Designing a minibinder against a Solanaceae B3 domain-containing protein

The starting design was a 68-residue minibinder of three helices, modelled against a B3 domain-containing protein from the Solanaceae. Structures and outcomes alike were computed, and no binding was measured.

Target sequence: MEKKPEKKEKMVKNTKEDIAAALIMAGFKRTEKRREEEAKKRRNLGTKPEFGYSIDGTKLPRFPPIQNLKQIIGKCSYPFEKKMTKTDLDYDGDKFSLNIYDVKRAILPLLNEHEIGNIGTGISVKTFDQSGNCYEMIFQTYRNSIYKLYNGWKKLLKYHKLKKNGDYYAAVWMFRHKENDGLCFALM

Starting design: SLFAEIDEILEMLLDPGRYDEDEVLARIEKILAFLRPRIDRSPEYRAMYERALRTRERARELYAEARR

The binder's first two helices lay along a target helix, covering its Ala21, Ile24, Met25 and Phe28. The loop between them reached target Lys82, Lys86 and Ile100, while the third helix rested against target Tyr142 and Ile146. Each mutant was built on, and compared with, the best design so far, called the working design. Residues below belong to the binder unless marked as the target's.

Mutant 1. With p.Met12Trp, p.Asp20Thr and p.Arg67Asp, the binder greatly underperformed the start in silico and could not be placed reliably. Met12 had made no steady contact, and Arg67 had bonded through its backbone to target Lys95. Asp20 had lain against target Thr85 and Lys86, hydrogen-bonding to the lysine's backbone. Branched, uncharged threonine may have suited that site poorly, though any of the replacements could have been responsible.

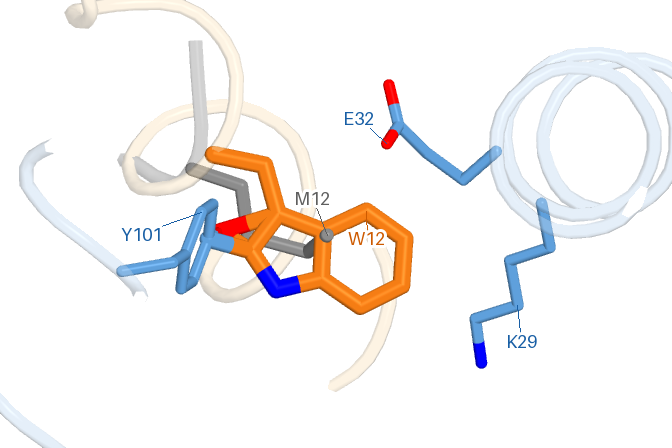
The p.Met12Trp site with target Lys29, Glu32 and Tyr101, showing the old side chain in gray, the new in orange and target residues in blue. The close-ups each come from a single predicted structure, whose polar contacts are dashed; the discussion ignores those that don't recur across predictions.

Mutant 2. The pair p.Lys30Leu and p.Glu65Asp underperformed in silico, leaving the pose uncertain. Lys30 had only grazed target Ile24, whereas Glu65 had rested on target Tyr142 and Ile146. Aspartate keeps the charge but is one methylene shorter, so it may have offered those side chains too little surface.

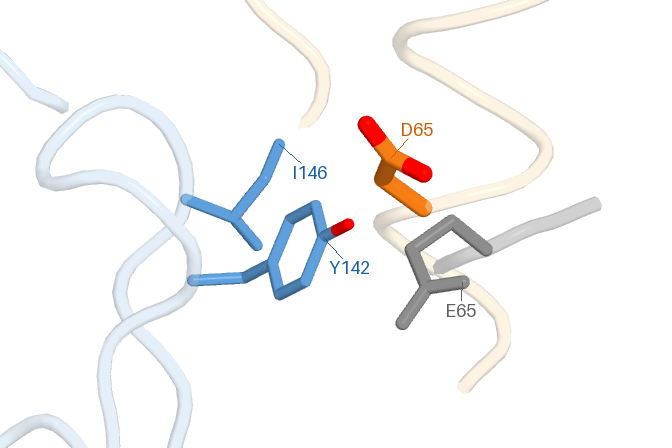
The p.Glu65Asp site with target Tyr142 and Ile146.

Mutant 3. Combining p.Leu62Ile and p.Ala66Asp gave a binder that outperformed the start in silico and became the working design. Ile62 kept leucine's contact with target Ile146 and added target Ser145. Where Ala66 had merely brushed the surface, Asp66 formed a salt bridge with target Lys95, a hydrogen bond to target Ser97 and a backbone hydrogen bond with target Lys148. Arg67 lost its bond to target Lys95. A carboxylate suits such a lysine-rich patch, although its contribution was not separated from the isoleucine's.

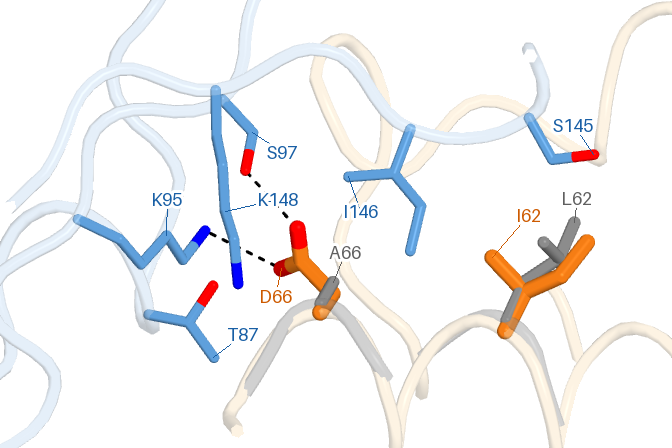
The p.Ala66Asp and p.Leu62Ile sites with target Lys95, Ser97, Ser145, Ile146 and Lys148.

Mutant 4. The set p.Glu5Arg, p.Pro16Arg and p.Asp20Asn underperformed badly in silico, with no dependable placement. In the working design, Glu5 had touched target Met25 and paired with target Lys29, which arginine would be expected to repel. The loop also gave up a rigid proline against target Ile146 and an acid beside target Lys86.

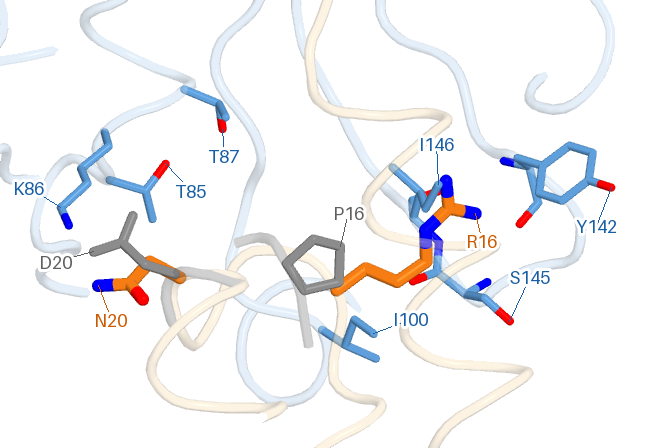
The p.Pro16Arg and p.Asp20Asn sites, overlaid on the earlier pose, with target Thr85, Lys86 and Ile146.

Mutant 5. Together, p.Met12Arg, p.Tyr19Phe and p.Arg27His outperformed the working design in silico, and all were carried forward. Positions 12 and 27 lay against target Phe28 both before and after. Tyr19 had contacted target Phe28 and hydrogen-bonded to target Glu32; Phe19, lacking the hydroxyl, leaned on target Arg35 instead. Arg18 gained contact with target Asn99. Removing Arg27 may have eased repulsion from target Arg35, its close neighbour in the starting model, but no replacement was tested alone.

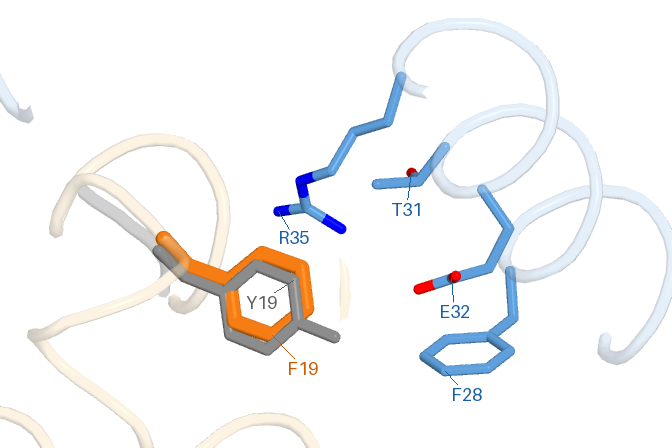
The p.Tyr19Phe site with target Phe28, Thr31, Glu32 and Arg35.

Mutant 6. Carrying p.Asp15Ser and p.Phe34Leu, the binder underperformed by a wide margin in silico, and its position was unresolved. Asp15 had fitted against target Asn99 and Ile100, bonding to the isoleucine's backbone, while Phe34 had covered target Ala20 and Ile24. Serine is a shorter, weaker hydrogen-bond acceptor and leucine a smaller hydrophobe, so either site might have loosened.

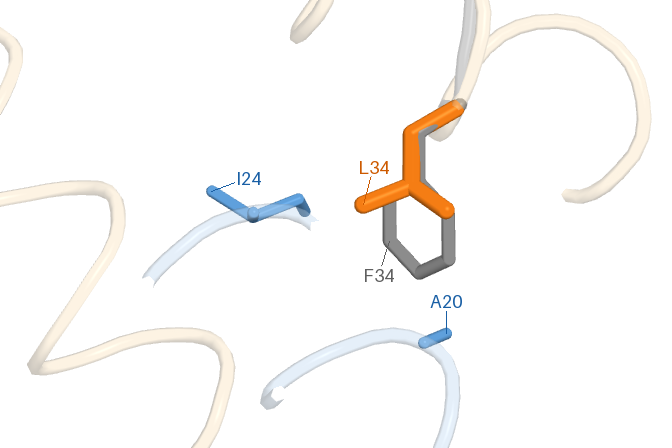
The p.Phe34Leu site, overlaid on the earlier pose, with target Ala20 and Ile24.

Mutant 7. Introducing p.Asp20Leu and p.Glu23Asp made the binder underperform severely in silico, without a credible pose. Leucine's side chain could not reproduce the hydrogen bond from Asp20 to the backbone of target Lys86. Glu23 had formed a salt bridge with target Arg35, which the shorter aspartate may have struggled to reach.

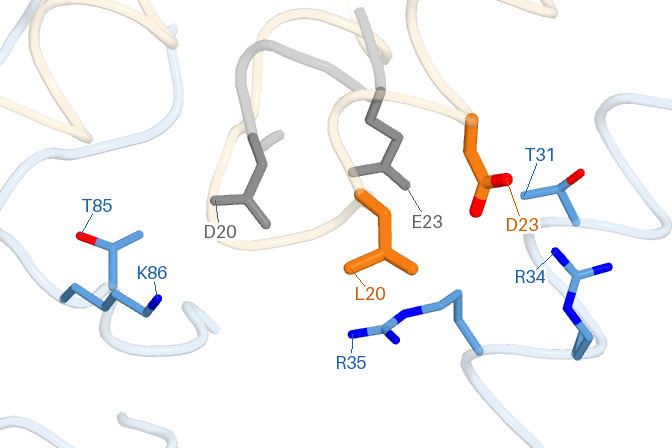
The p.Glu23Asp and p.Asp20Leu sites with target Arg35, Thr85 and Lys86.

Mutant 8. The combination of p.Arg12Lys, p.Asp22Tyr and p.Tyr45His fell far short, underperforming in silico. Lys12 stayed on target Phe28 and added a salt bridge to target Glu32, and His45 preserved the hydrogen bond to target Glu17. Tyr22, however, found no lasting partner, whereas Asp22 had paired with target Lys86. The loop also lost contacts with target Lys82, Asn99 and Ile146. New contacts elsewhere, including a salt bridge from Asp20 to target Arg35, apparently did not compensate.

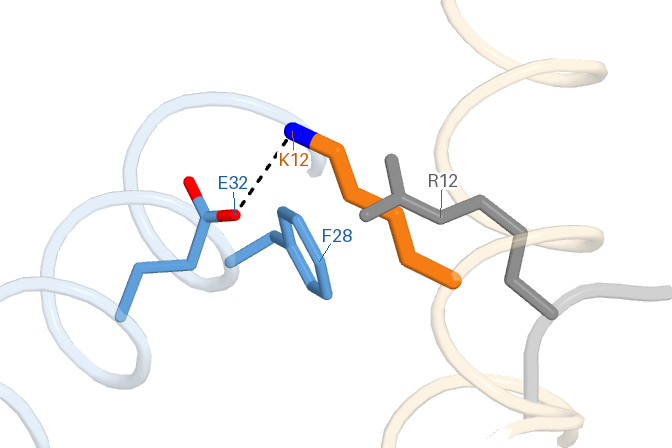
The p.Arg12Lys site with target Phe28 and Glu32.

Mutant 9. With p.Leu2Phe and p.Asp20Thr, the binder underperformed heavily in silico, and its pose shifted. The larger Phe2 extended from target Ala21 to target Met25, but Thr20 left target Thr85 and Lys86 and only skimmed target Arg35. Asp15 lost its hold on target Ile100, while Glu8 and Glu11 picked up target Tyr101 and Lys104. One reading is that Asp20 had helped keep the whole loop in register.

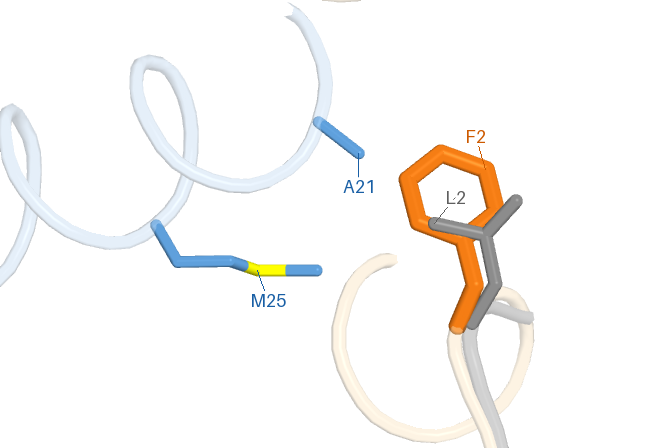
The p.Leu2Phe site, with the old binder overlaid on the new pose, beside target Ala21 and Met25.

Mutant 10. The replacements p.Glu5Asp and p.Arg41Phe produced a mutant that greatly underperformed in silico and had no trustworthy orientation. Glu5 had rested on target Met25, and Arg41 had lain just within reach of target Glu17. A shorter acid and an uncharged ring might have suited these partners less well, but such modest contacts did not explain so large a drop.

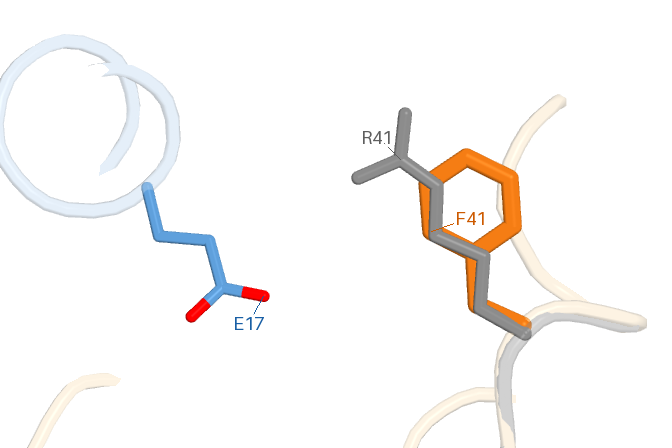
The p.Arg41Phe site, overlaid on the earlier pose, with target Glu17.

Mutant 11. Bearing p.Ala52Val and p.Glu61Arg, the binder outperformed the working design in silico and took its place. Neither position, both in the third helix, touched the target consistently before or after. Asp66 regained its backbone bond with target Lys148 and dropped a bond to target Thr87, and Pro16 eased off target Ile146. These small shifts left the gain unexplained; an effect on the binder's own fold was one possibility.

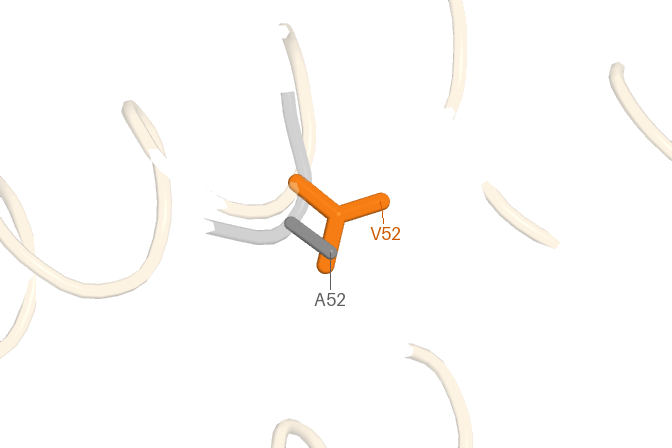
The p.Ala52Val site, with no target residue near enough to be drawn.

Mutant 12. The trio p.Asp15Ala, p.Phe34Met and p.Asp66Lys underperformed drastically in silico, and no convincing complex emerged. Alanine removed the carboxylate beside the backbone of target Ile100, and flexible methionine replaced the ring over target Ala20 and Ile24. Lys66 put a positive charge where aspartate had paired with target Lys95. Each was a plausible liability.

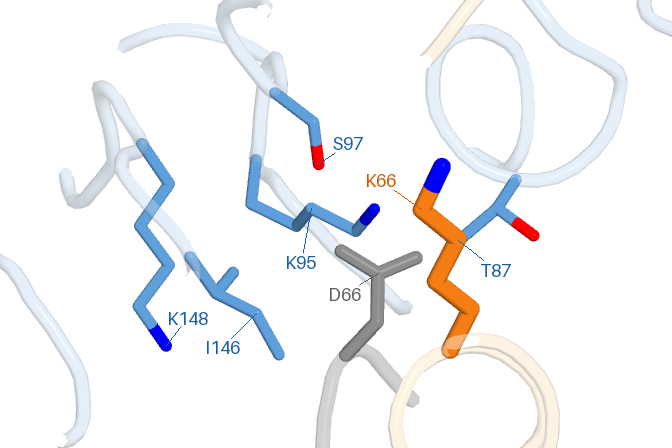
The p.Asp66Lys site with target Thr87, Lys95, Ser97, Ile146 and Lys148.

Mutant 13. When p.Asp15Ser, p.Gly17Asn and p.Arg38Tyr were combined, the binder underperformed sharply in silico, its placement again doubtful. Besides the Asp15 contacts, this disturbed Arg38, which had lain against target Glu17, and Gly17, whose backbone had bonded to target Lys82. Glycine allows backbone angles that are harder for other residues, and the loop may have depended on that freedom.

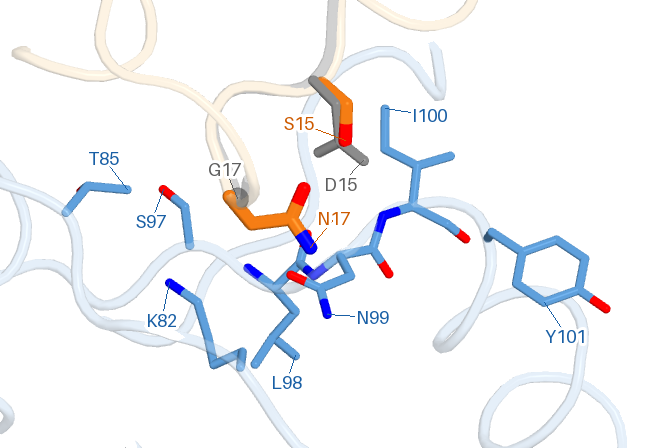
The p.Gly17Asn and p.Asp15Ser sites, overlaid on the earlier pose, with target Lys82, Asn99 and Ile100.

Mutant 14. The loop replacements p.Gly17Phe and p.Phe19Ile also underperformed by a large margin in silico, yielding no reliable model of the complex. A bulky ring at position 17 may have crowded the turn near target Lys82. Isoleucine, meanwhile, lacked the flat face that Phe19 had offered to target Phe28 and Arg35.

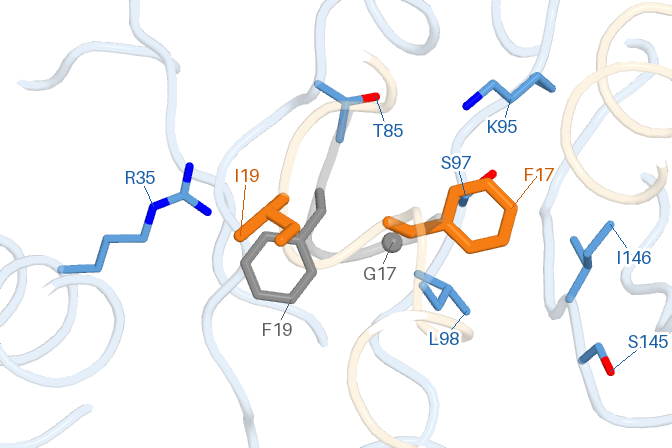
The p.Gly17Phe and p.Phe19Ile sites, overlaid on the earlier pose, with target Arg35, Thr85, Ser97 and Ile146.

Mutant 15. With p.Ile6Leu and p.Asp22Glu, the binder roughly matched the working design in silico and was not adopted. Leu6 gave up isoleucine's contact with target Met25, but Glu22 kept the salt bridge to target Lys86. Set beside the tyrosine of mutant 8, this suggested that charge mattered more than exact length at position 22.

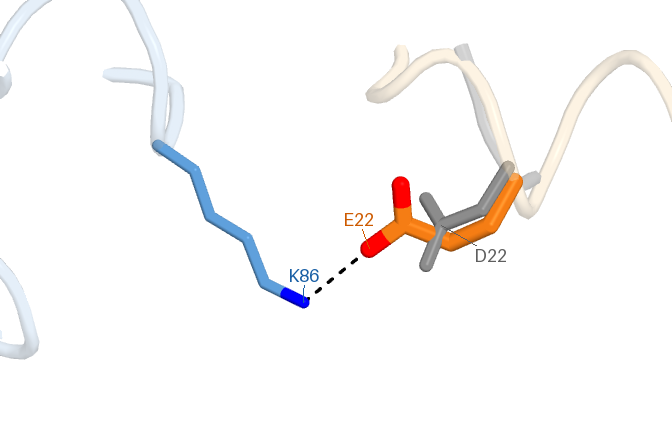
The p.Asp22Glu site with target Lys86.

Mutant 16. The group p.Pro16Ser, p.Arg41Met and p.Arg58Gln underperformed steeply in silico and could not be positioned with confidence. Pro16 and Arg58 had made only glancing contacts, both near target Ser145, although proline may have stiffened the loop. Arg41 had by now formed a salt bridge with target Glu17, which neutral methionine could not supply.

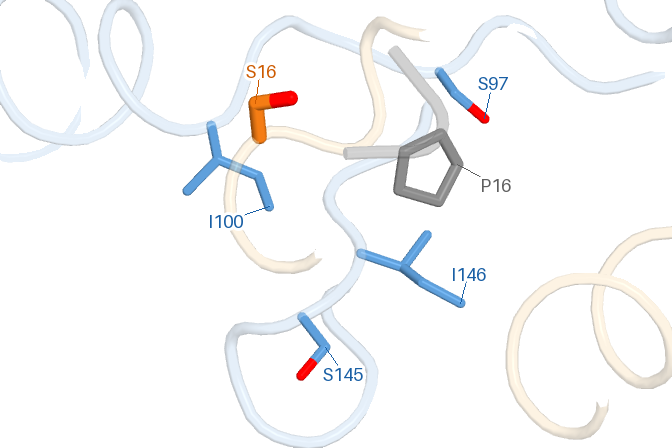
The p.Pro16Ser site, overlaid on the earlier pose, with target Ser97, Ile100, Ser145 and Ile146.

Mutant 17. Pairing p.Leu13Gln with p.Arg18Tyr gave a mutant that underperformed substantially in silico. Gln13 remained on target Phe28, as leucine had, and added a hydrogen bond to target Glu32. Tyr18 kept the backbone bond to target Arg35 and lay against that residue, but lost arginine's salt bridge to target Glu32 and its contact with target Asn99. A neutral hydrogen bond may have been a poor exchange for an ion pair, and glutamine a less suitable neighbour for an aromatic ring.

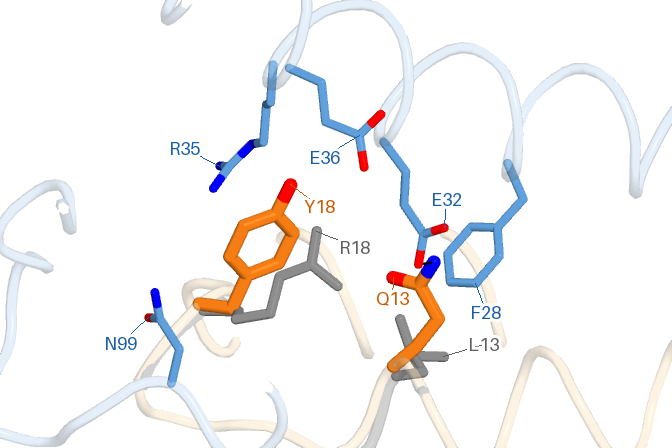
The p.Arg18Tyr and p.Leu13Gln sites with target Phe28, Glu32, Arg35 and Asn99.

Mutant 18. With p.Asp15Asn and p.Glu65Gly, the binder lagged far behind, underperforming in silico with no settled pose. Asparagine kept the size of Asp15 but not its charge, perhaps weakening the bond to the backbone of target Ile100. Glycine removed the side chain that had covered target Tyr142 and Ile146, and it also tends to destabilize helices.

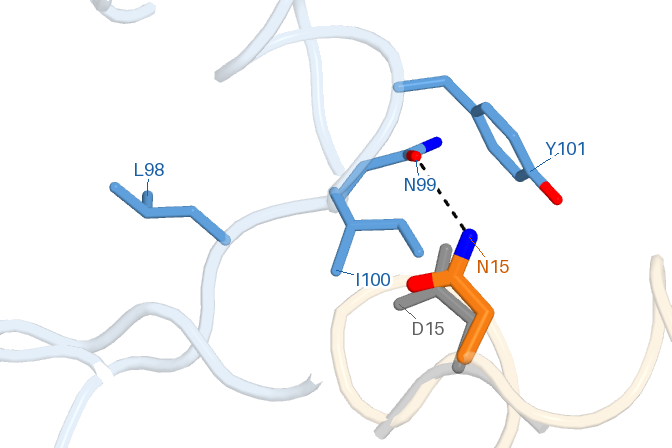
The p.Asp15Asn site with target Leu98, Asn99, Ile100 and Tyr101.

The best design overall was mutant 11, which accumulated p.Met12Arg, p.Tyr19Phe, p.Arg27His, p.Ala52Val, p.Glu61Arg, p.Leu62Ile and p.Ala66Asp. It far outperformed the start in silico, and its interface was predicted with confidence.

Final design: SLFAEIDEILERLLDPGRFDEDEVLAHIEKILAFLRPRIDRSPEYRAMYERVLRTRERARRIYAEDRR

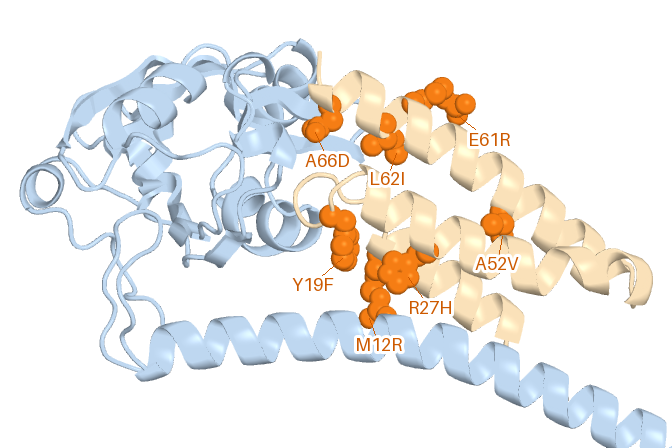
The whole final complex, with the target in pale blue, the binder in pale orange and side chains differing from the start as orange spheres.

Because replacements always came in groups, the preferences at single positions remained inferences. The predictions favored an intact loop, with Asp15 and Asp20 bonding to the backbone of target Ile100 and Lys86, Pro16 and Gly17 shaping the turn, and an aromatic ring at 19. Along the target helix, they favored nonpolar cover from Ile9 and Leu13 over target Met25 and Phe28, and from Phe34 over target Ala20 and Ile24. Matching charges surrounded this cover: Arg12 and Arg18 for target Glu32, Arg41 for target Glu17, Glu23 for target Arg35, and either acid at 22 for target Lys86. On the third helix, they favored Ile62 and Glu65 against target Ile146, with Asp66 facing target Lys95. They argued against replacing Asp15, Gly17 or Asp20, even conservatively, against shrinking Phe34 or Glu65, and against neutralizing or reversing charges that had a partner on the target.